Minibinder design against ribosomal protein bS6

The binder covered a β-sheet face of small ribosomal subunit protein bS6 from Bacillota, together with an adjoining loop. This surface has a hydrophobic center, exposed backbone along its edges and charged side chains around the rim. All structures and binding outcomes here came from computational prediction, and none was tested in an experiment.

Target sequence: MKKYEVLYILANNLDEAAKEAQIAKYEAIVTNAGGEVTTTKWGVKKLAYPINFKSEGYYVLTEFTANADLPLEIERQMRIAKDEVLRFMIVAKD

Starting 64-residue minibinder: MSEYERQFYRLFEGLSEEKLEKGLAYFKQQLAKRGITSRRARLDFLIKFPAEAGEDPKFVSIVQ

Folding the sequences together gives this model.
Amino acid sequence: MKKYEVLYILANNLDEAAKEAQIAKYEAIVTNAGGEVTTTKWGVKKLAYPINFKSEGYYVLTEFTANADLPLEIERQMRIAKDEVLRFMIVAKD
Amino acid sequence: MSEYERQFYRLFEGLSEEKLEKGLAYFKQQLAKRGITSRRARLDFLIKFPAEAGEDPKFVSIVQ
């Protein structure tokens, strides 16, 4: 398995339970595939420009281990979740 | 186009092409100031950049 990071920005109008549900969703994708996951909540930050009429976003960094096809599935799920995930970036650490 | 440039355009999609080009030029200046030259170090800097970008008045004036 290789190491990856994903930065993603949640819509800040989500309540805490909805933010936790999104985080848990992506962590579960990793753990169900047999990978390890560590999530760091960077919290509410100002956006440099409005996204979906939001001026703030909730920033999350998740470090994970996976086979090369799993980052594609996470990306697919985040693209579908347009009301919840404003932006994301996945990087291979190696 | 390099991997960090593609990722930059993705993180800041929704901006006009002009603002994206100017924003990327500003990002490249930040890399140069810090002596960040390797593929990995550029991506490491980029992944943290959005969290700070909204508090950077020079960047905000470019993209707003």
């Amino acid at each position: 398995m290789k190491k990856y990071e994903v930065l993603y920005i949640l819509a800040n109008n989500l309540d805490e339970a909805a933010k936790e549900a999104q985080i848990a969703k992506y962590e579960a994708i990793v753990t169900n595939a047999g990978g390890e996951v560590t999530t760091t909540k960077w919290g509410v930050k100002k956006l440099a420009y409005p996204i979906n009429f939001k001026s703030e976003g909730y920033y999350v960094l998740t470090e994970f281990t996976a086979n090369a096809d799993l980052p594609l599935e996470i990306e697919r799920q985040m693209r579908i979740a347009k009301d919840e995930v404003l932006r994301f970036m996945i990087v291979a650490k190696d | 186009m390099s991997e960090y440039e593609r990722q930059f355009y993705r993180l800041f999609e929704g901006l006009s092409e002009e603002k994206l080009e100017k924003g990327l030029a500003y990002f490249k200046q930040q890399l140069a100031k810090r002596g960040i030259t390797s593929r990995r170090a550029r991506l490491d800097f980029l992944i943290k950049f959005p969290a700070e970008a909204g508090e950077d008045p020079k960047f905000v004036s470019i993209v707003q």

At the start, the binder's first helix lay along target Arg87 to Ile90, its third helix crossed target Leu7, Met89 and Val91, and its fourth helix rested on target Ala48. Each round made edits to the running best, initially the starting design, and was compared with it. Edits always refer to binder residues.

Round 1 combined Gln7Ala, Arg40Lys and Ile47Met, and underperformed in silico by a wide margin. Gln7 had packed against target Met89 and hydrogen-bonded to the backbone of target Ile90, whereas alanine only grazed Met89. Lys40 kept the arginine's bond to the backbone of target Lys93, and Met47 added target Val91 to the isoleucine's contacts with Glu5, Leu7 and Met89. The salt bridge from binder Glu55 to target Lys46 disappeared. No single edit could be blamed, and all were dropped.

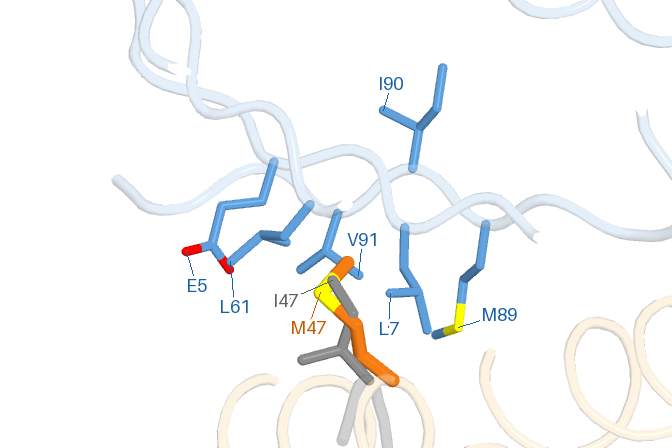
Ile47Met beside target Glu5, Leu7, Met89 and Val91, with the old side chain in gray, the new one in orange and target residues in blue. The close-ups each come from a single predicted structure, whose polar contacts are dashed; some don't hold up in repeat predictions, and the text doesn't count them.

Round 2 made Ile47Met, Lys58Glu and Ser61Ala, with essentially no change in predicted affinity. Positions 58 and 61, in the fourth helix, had no lasting contact with the target before or after. Met47 again reached target Val91, while binder Pro50 lost its packing against target Leu7. The running best stayed as it was.

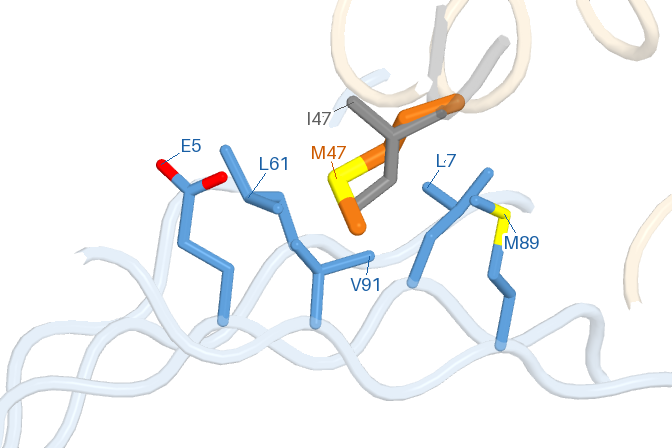
Ile47Met among target Glu5, Leu7, Leu61, Met89 and Val91.

Leu15Phe, Arg39Met and Gln64Arg followed in round 3 and were expected to reduce affinity greatly. Phe15 sat against target Tyr49 as the leucine had, and Met39 gave up the arginine's faint contact with target Ala92 and Asp94. At the C-terminus, Arg64 gained hydrogen bonds to the backbone of target Leu47 and Ala48, but binder Glu55 lost its salt bridge. The added bonds did not rescue the combination, which was discarded.

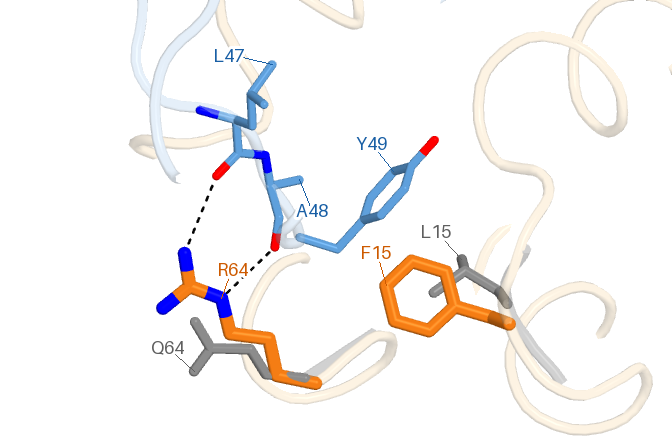
Gln64Arg and Leu15Phe near target Leu47, Ala48 and Tyr49.

In round 4, Ala53Glu, Gly54Leu and Phe59Tyr underperformed heavily in silico. The variant could not be placed reliably on the target, so its contacts were unknown. Ala53 and Gly54 had brushed the target loop around Ala48, and Phe59 had packed against that residue. Larger side chains may have crowded the loop, or losing glycine may have strained the binder's turn. None was kept.

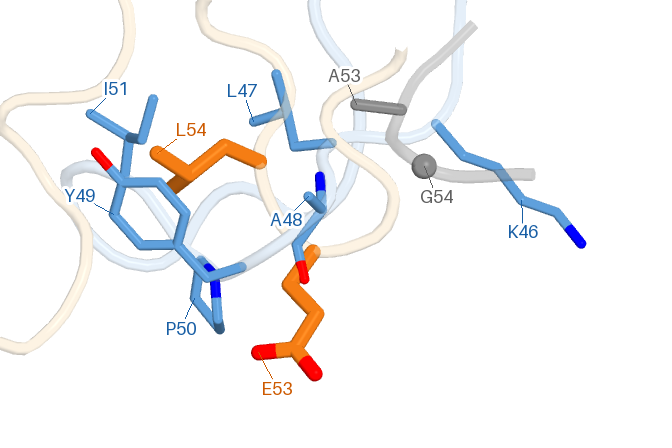
Gly54Leu and Ala53Glu near target Lys46 to Ile51, with the variant laid onto the earlier design's pose.

Round 5 tested Ile47Met alone, and it performed on a par with the running best in silico. The longer, unbranched side chain extended from the third helix to target Val91, while binder Pro50 again lost contact with target Leu7. The gain and loss may have cancelled, and the edit was not adopted.

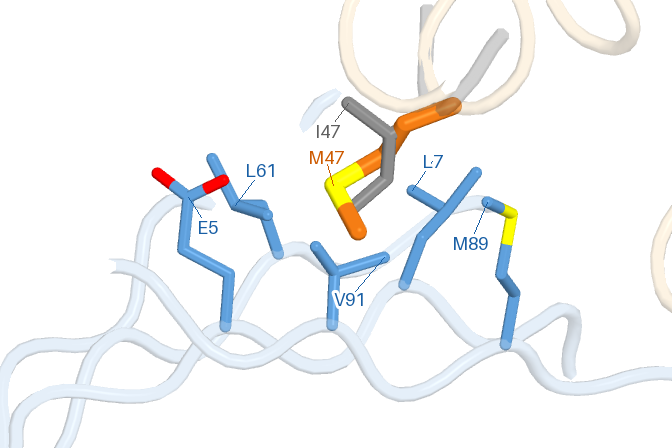
Ile47Met facing target Glu5, Leu7, Leu61, Met89 and Val91.

Gln7Ala by itself, in round 6, was expected to reduce affinity sharply and was rejected. Alanine still packed against target Met89 but had no amide to bond with the Ile90 backbone. The salt bridges from binder Glu13 to target Arg87 and from binder Glu55 to target Lys46 also vanished, suggesting that glutamine helped seat this design as a whole. This edit could have accounted for much of the drop in round 1.

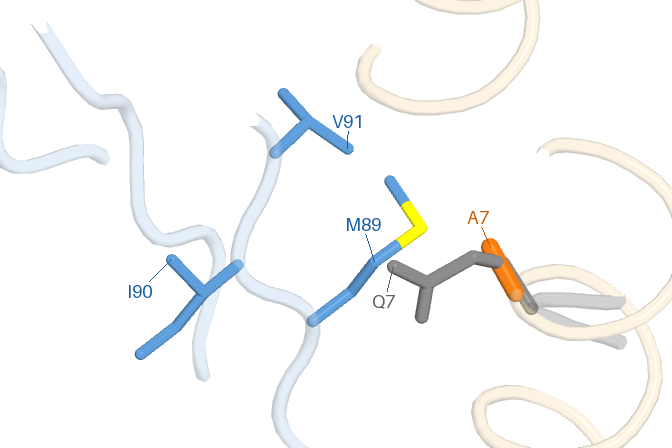
Gln7Ala next to target Met89, Ile90 and Val91.

Round 7 introduced Phe12Val, Glu13Leu and Glu55Val, which badly underperformed in silico and were dropped. No dependable bound arrangement emerged. The edits removed the ring that had packed against target Tyr49 and the carboxylates that had paired with target Arg87 and Lys46. Small or greasy side chains were plausibly poor substitutes, though their separate effects were unknown.

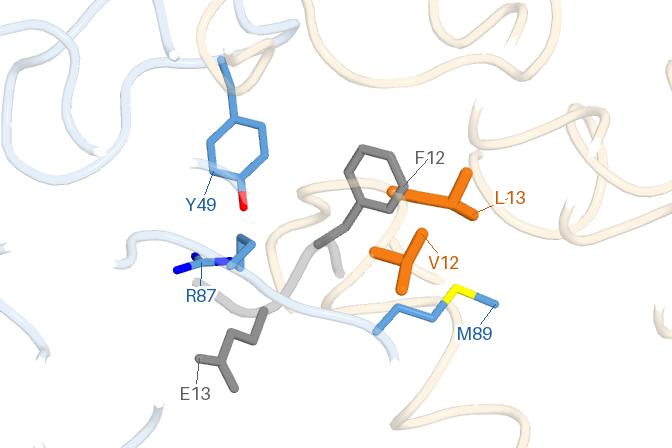
Phe12Val and Glu13Leu near target Tyr49, Arg87 and Met89, with the variant laid onto the earlier design's pose.

With Arg39Ser in round 8, predicted affinity stayed about level. The arginine, in the third helix, had only skimmed target Ala92 and Asp94, and serine made no persistent contact. The position appeared to contribute little, and the running best was retained.

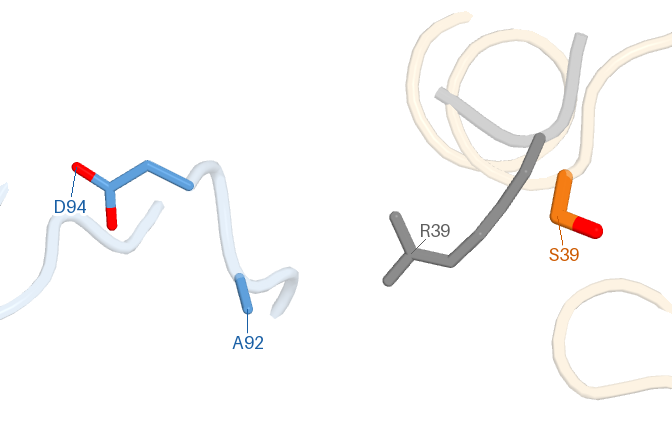
Arg39Ser near target Ala92 and Asp94.

Round 9 made Leu15His, for a large expected reduction in affinity. Histidine, in the loop after the first helix, still packed against target Tyr49, yet binder Glu13 and Glu55 both lost their salt bridges. A flat ring may have fitted here less well than leucine, which would also agree with the phenylalanine variant in round 3. Leucine stayed.

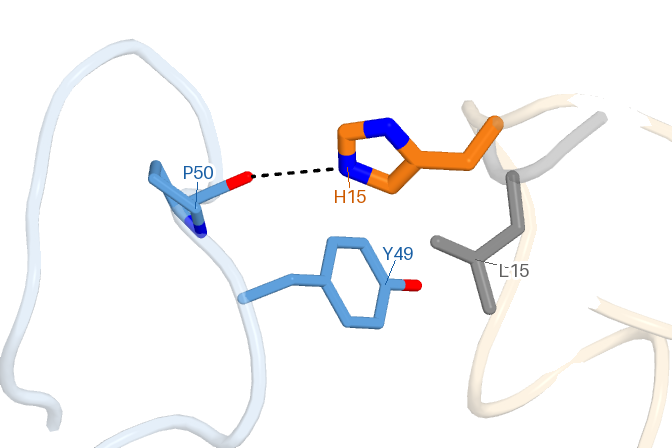
Leu15His beside target Tyr49 and Pro50.

Gln7Gly, Ile47Phe and Glu55Arg, in round 10, underperformed the running best substantially in silico. Glycine lost the bond to target Ile90, and Arg55 made no lasting contact, as might be expected of a positive charge facing target Lys46. Phe47 reached target Leu61 and Val91 in addition to the isoleucine's partners, while binder Pro50 and Ala51 lost packing against target Leu7 and Trp42, respectively. The set was discarded without revealing the phenylalanine's own effect.

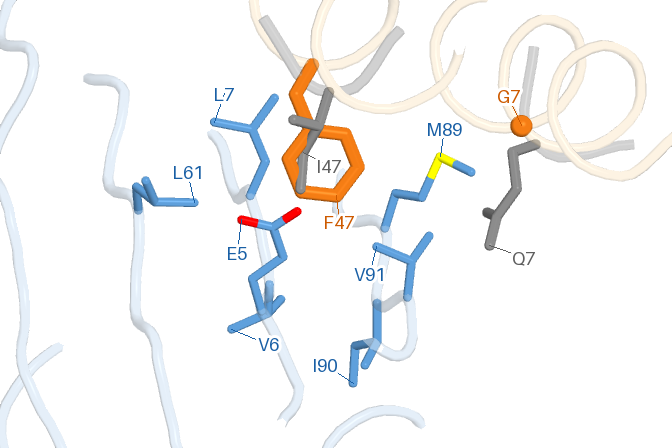
Ile47Phe and Gln7Gly with target Glu5, Leu7, Leu61, Met89, Ile90 and Val91.

Round 11 brought Arg10Tyr, Ala53Val and Gln64Met, together expected to reduce affinity severely. Tyr10 kept the packing against target Phe88 and bonded through its backbone to target Arg87, but could not replace the arginine's salt bridge with target Glu75. Val53 remained at the fringe of target Ala48, and Met64 packed against target Tyr49. Binder Gln7 lost its hydrogen bond and binder Glu13 its salt bridge, so the first helix may have shifted. None of these edits was carried forward.

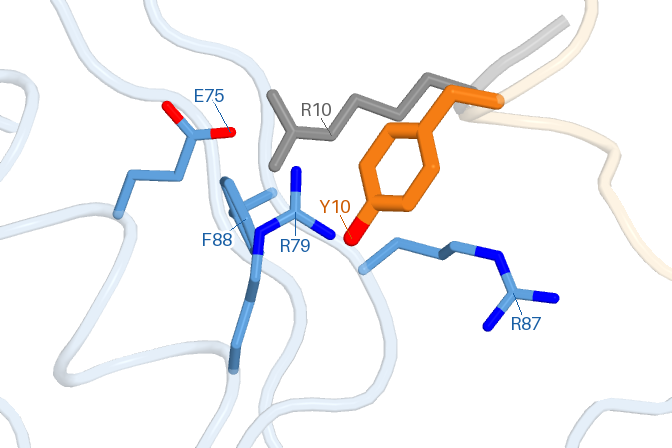
Arg10Tyr among target Glu75, Arg79, Arg87 and Phe88.

In round 12, Phe12Leu, Glu13Gln and Phe59Arg underperformed markedly in silico and were set aside. The binder's placement was too uncertain to assign contacts. Leucine removed the aromatic partner of target Tyr49, glutamine removed the charge facing target Arg87, and arginine put a charge where a hydrophobic ring had met target Ala48. Any of these could have contributed.

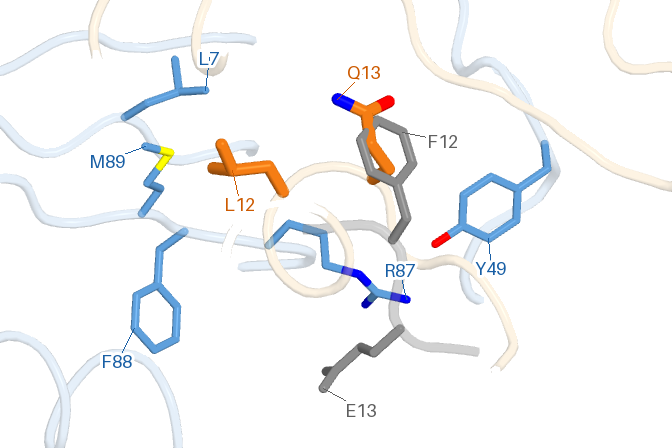
Phe12Leu and Glu13Gln near target Tyr49, Arg87 and Met89, with the variant laid onto the earlier design's pose.

Leu11Pro, Glu13Phe and Leu46Gln made up round 13 and were expected to reduce affinity steeply. The prediction yielded no trustworthy complex. Both leucines had packed against target Met89, and the Leu11 backbone had bonded to target Arg87. Proline could have distorted the first helix, glutamine made a hydrophobic contact polar, and phenylalanine could not form the Glu13 salt bridge. The running best was unchanged.

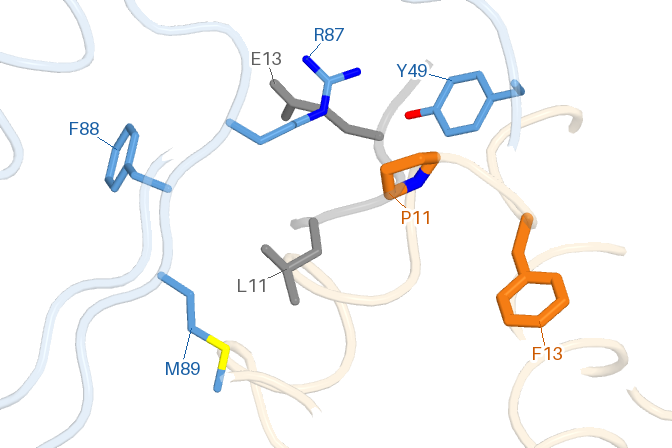
Leu11Pro and Glu13Phe near target Tyr49, Arg87, Phe88 and Met89, with the variant laid onto the earlier design's pose.

Round 14 combined Arg40Lys, Asp44Lys and Pro50Leu, all in the third helix, and outperformed the running best in silico. At position 40, the backbone partner moved from target Lys93 to Asp94. Lys44 bonded to the Lys93 backbone and removed a negative charge that had sat near target Glu5. Leu50 kept the packing against target Leu7 but lost the proline's backbone bond to target Tyr59. New hydrogen bonds linked binder Arg10, Phe12 and Ala51 to target Phe88, Tyr49 and Lys45, respectively. Binder Gln7 lost its bond to target Ile90, so that bond was evidently dispensable in this arrangement. Relief of charge repulsion and a more regular helix may both have helped, but no edit was isolated. This variant became the running best.

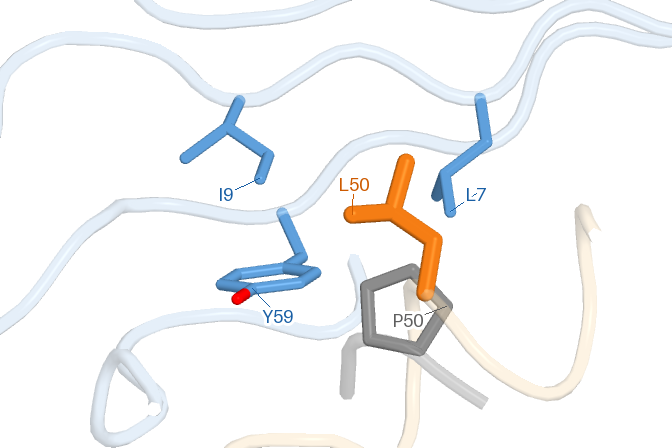
Pro50Leu beside target Leu7, Ile9 and Tyr59.

Round 15 added Glu13Trp, Ala53Ser and Gly54Tyr, and the result underperformed in silico by a large amount. Trp13 preserved the backbone bonds to target Tyr49 and Arg87 but lost the side-chain packing and salt bridge with Arg87. Ser53 stayed marginal to target Ala48. Tyr54 packed against target Lys46, Leu47 and Ala48, while binder Ala51 and Glu55 lost their links to target Lys45. The extra bulk apparently did not make up for the lost polar contacts, and the edits were dropped.

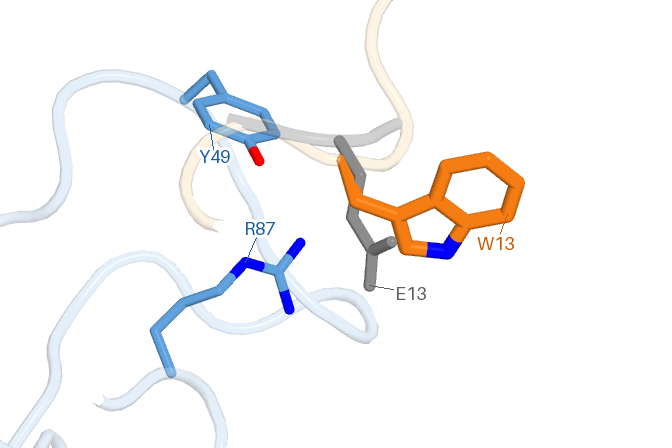
Glu13Trp next to target Tyr49 and Arg87.

Ile47Met was applied alone in round 16 and was expected to enhance affinity. In this background, isoleucine had packed against target Leu7, Met89 and Val91, and methionine additionally reached Glu5, Val6 and Ile90. Binder Gln7 lost its packing against target Met89. Unlike in round 5, position 50 stayed in contact with target Leu7, which may explain why a previously neutral edit now helped. The variant became the running best.

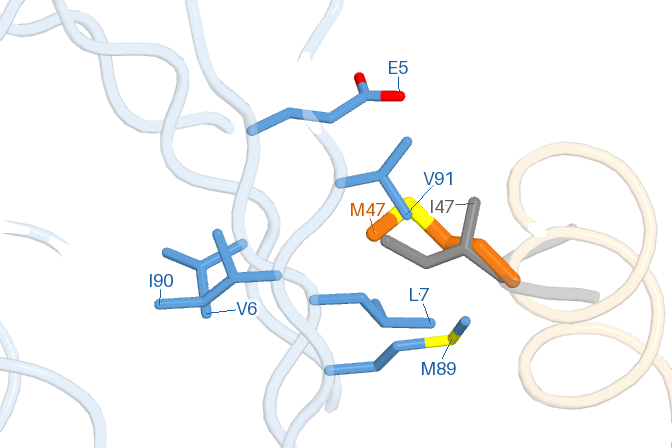
Ile47Met with target Glu5, Val6, Leu7, Met89, Ile90 and Val91.

In round 17, Leu50Val underperformed the running best in silico and was not kept. Leucine had packed against target Leu7, whereas the shorter valine only brushed Leu7, Ile9 and Tyr59. Binder Leu43 gained contact with target Val91, but Met47 withdrew from target Val6 and Ile90, and Phe12 lost its backbone bond to target Tyr49. Valine's shorter reach and poorer helix propensity were plausible causes.

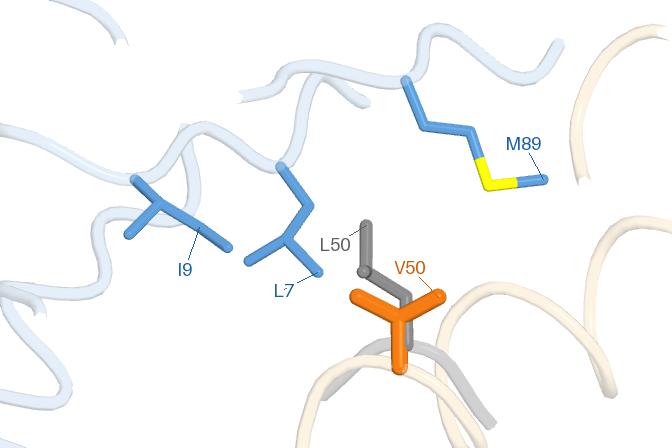
Leu50Val near target Leu7, Ile9 and Met89.

The best design overall came from round 16 and carried Arg40Lys, Asp44Lys, Ile47Met and Pro50Leu. It far outperformed the starting design in silico, with a confidently predicted interface in which binder Lys44 formed a salt bridge with target Glu5.

Final sequence: MSEYERQFYRLFEGLSEEKLEKGLAYFKQQLAKRGITSRKARLKFLMKFLAEAGEDPKFVSIVQ

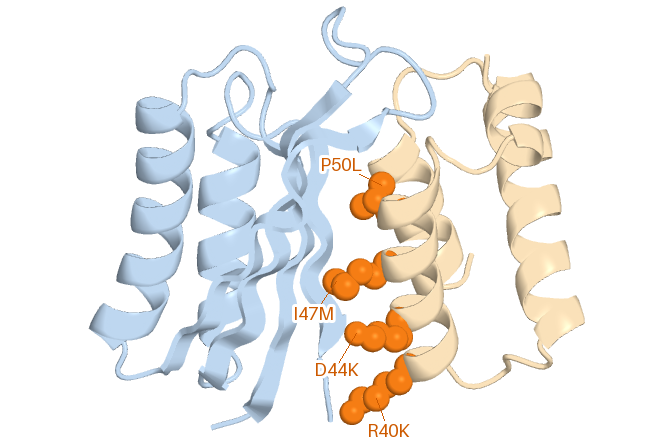
The whole final complex, with the target in pale blue, the binder in pale orange and side chains that differ from the start as orange spheres.

The predictions favored hydrophobic cover over target Leu7, Met89 and Val91, supplied by binder Leu11, Leu43, Leu46, Met47 and Leu50. Leucine was preferred to valine at position 50, and methionine at 47 helped only after the third helix had been altered. At the target loop, the favored design kept Phe12 and Leu15 against Tyr49, and Phe59, Val60 and Val63 against Ala48. Around the rim it had complementary charges, with binder Glu13 facing target Arg87, Glu55 facing Lys45 and Lys44 facing Glu5, while binder Arg10 and Lys40 bonded to exposed target backbone.

The clearest edits to avoid were Gln7Ala and Leu15His, each predicted to be very costly by itself in the starting design. The predictions also disfavored every variant that replaced Glu13, Glu55 or Phe59, or enlarged Ala53 or Gly54, although those edits always came with others. Binder positions 39, 58 and 61 appeared tolerant of change. Added contacts were not enough to improve predicted binding when the salt bridges at the rim were lost.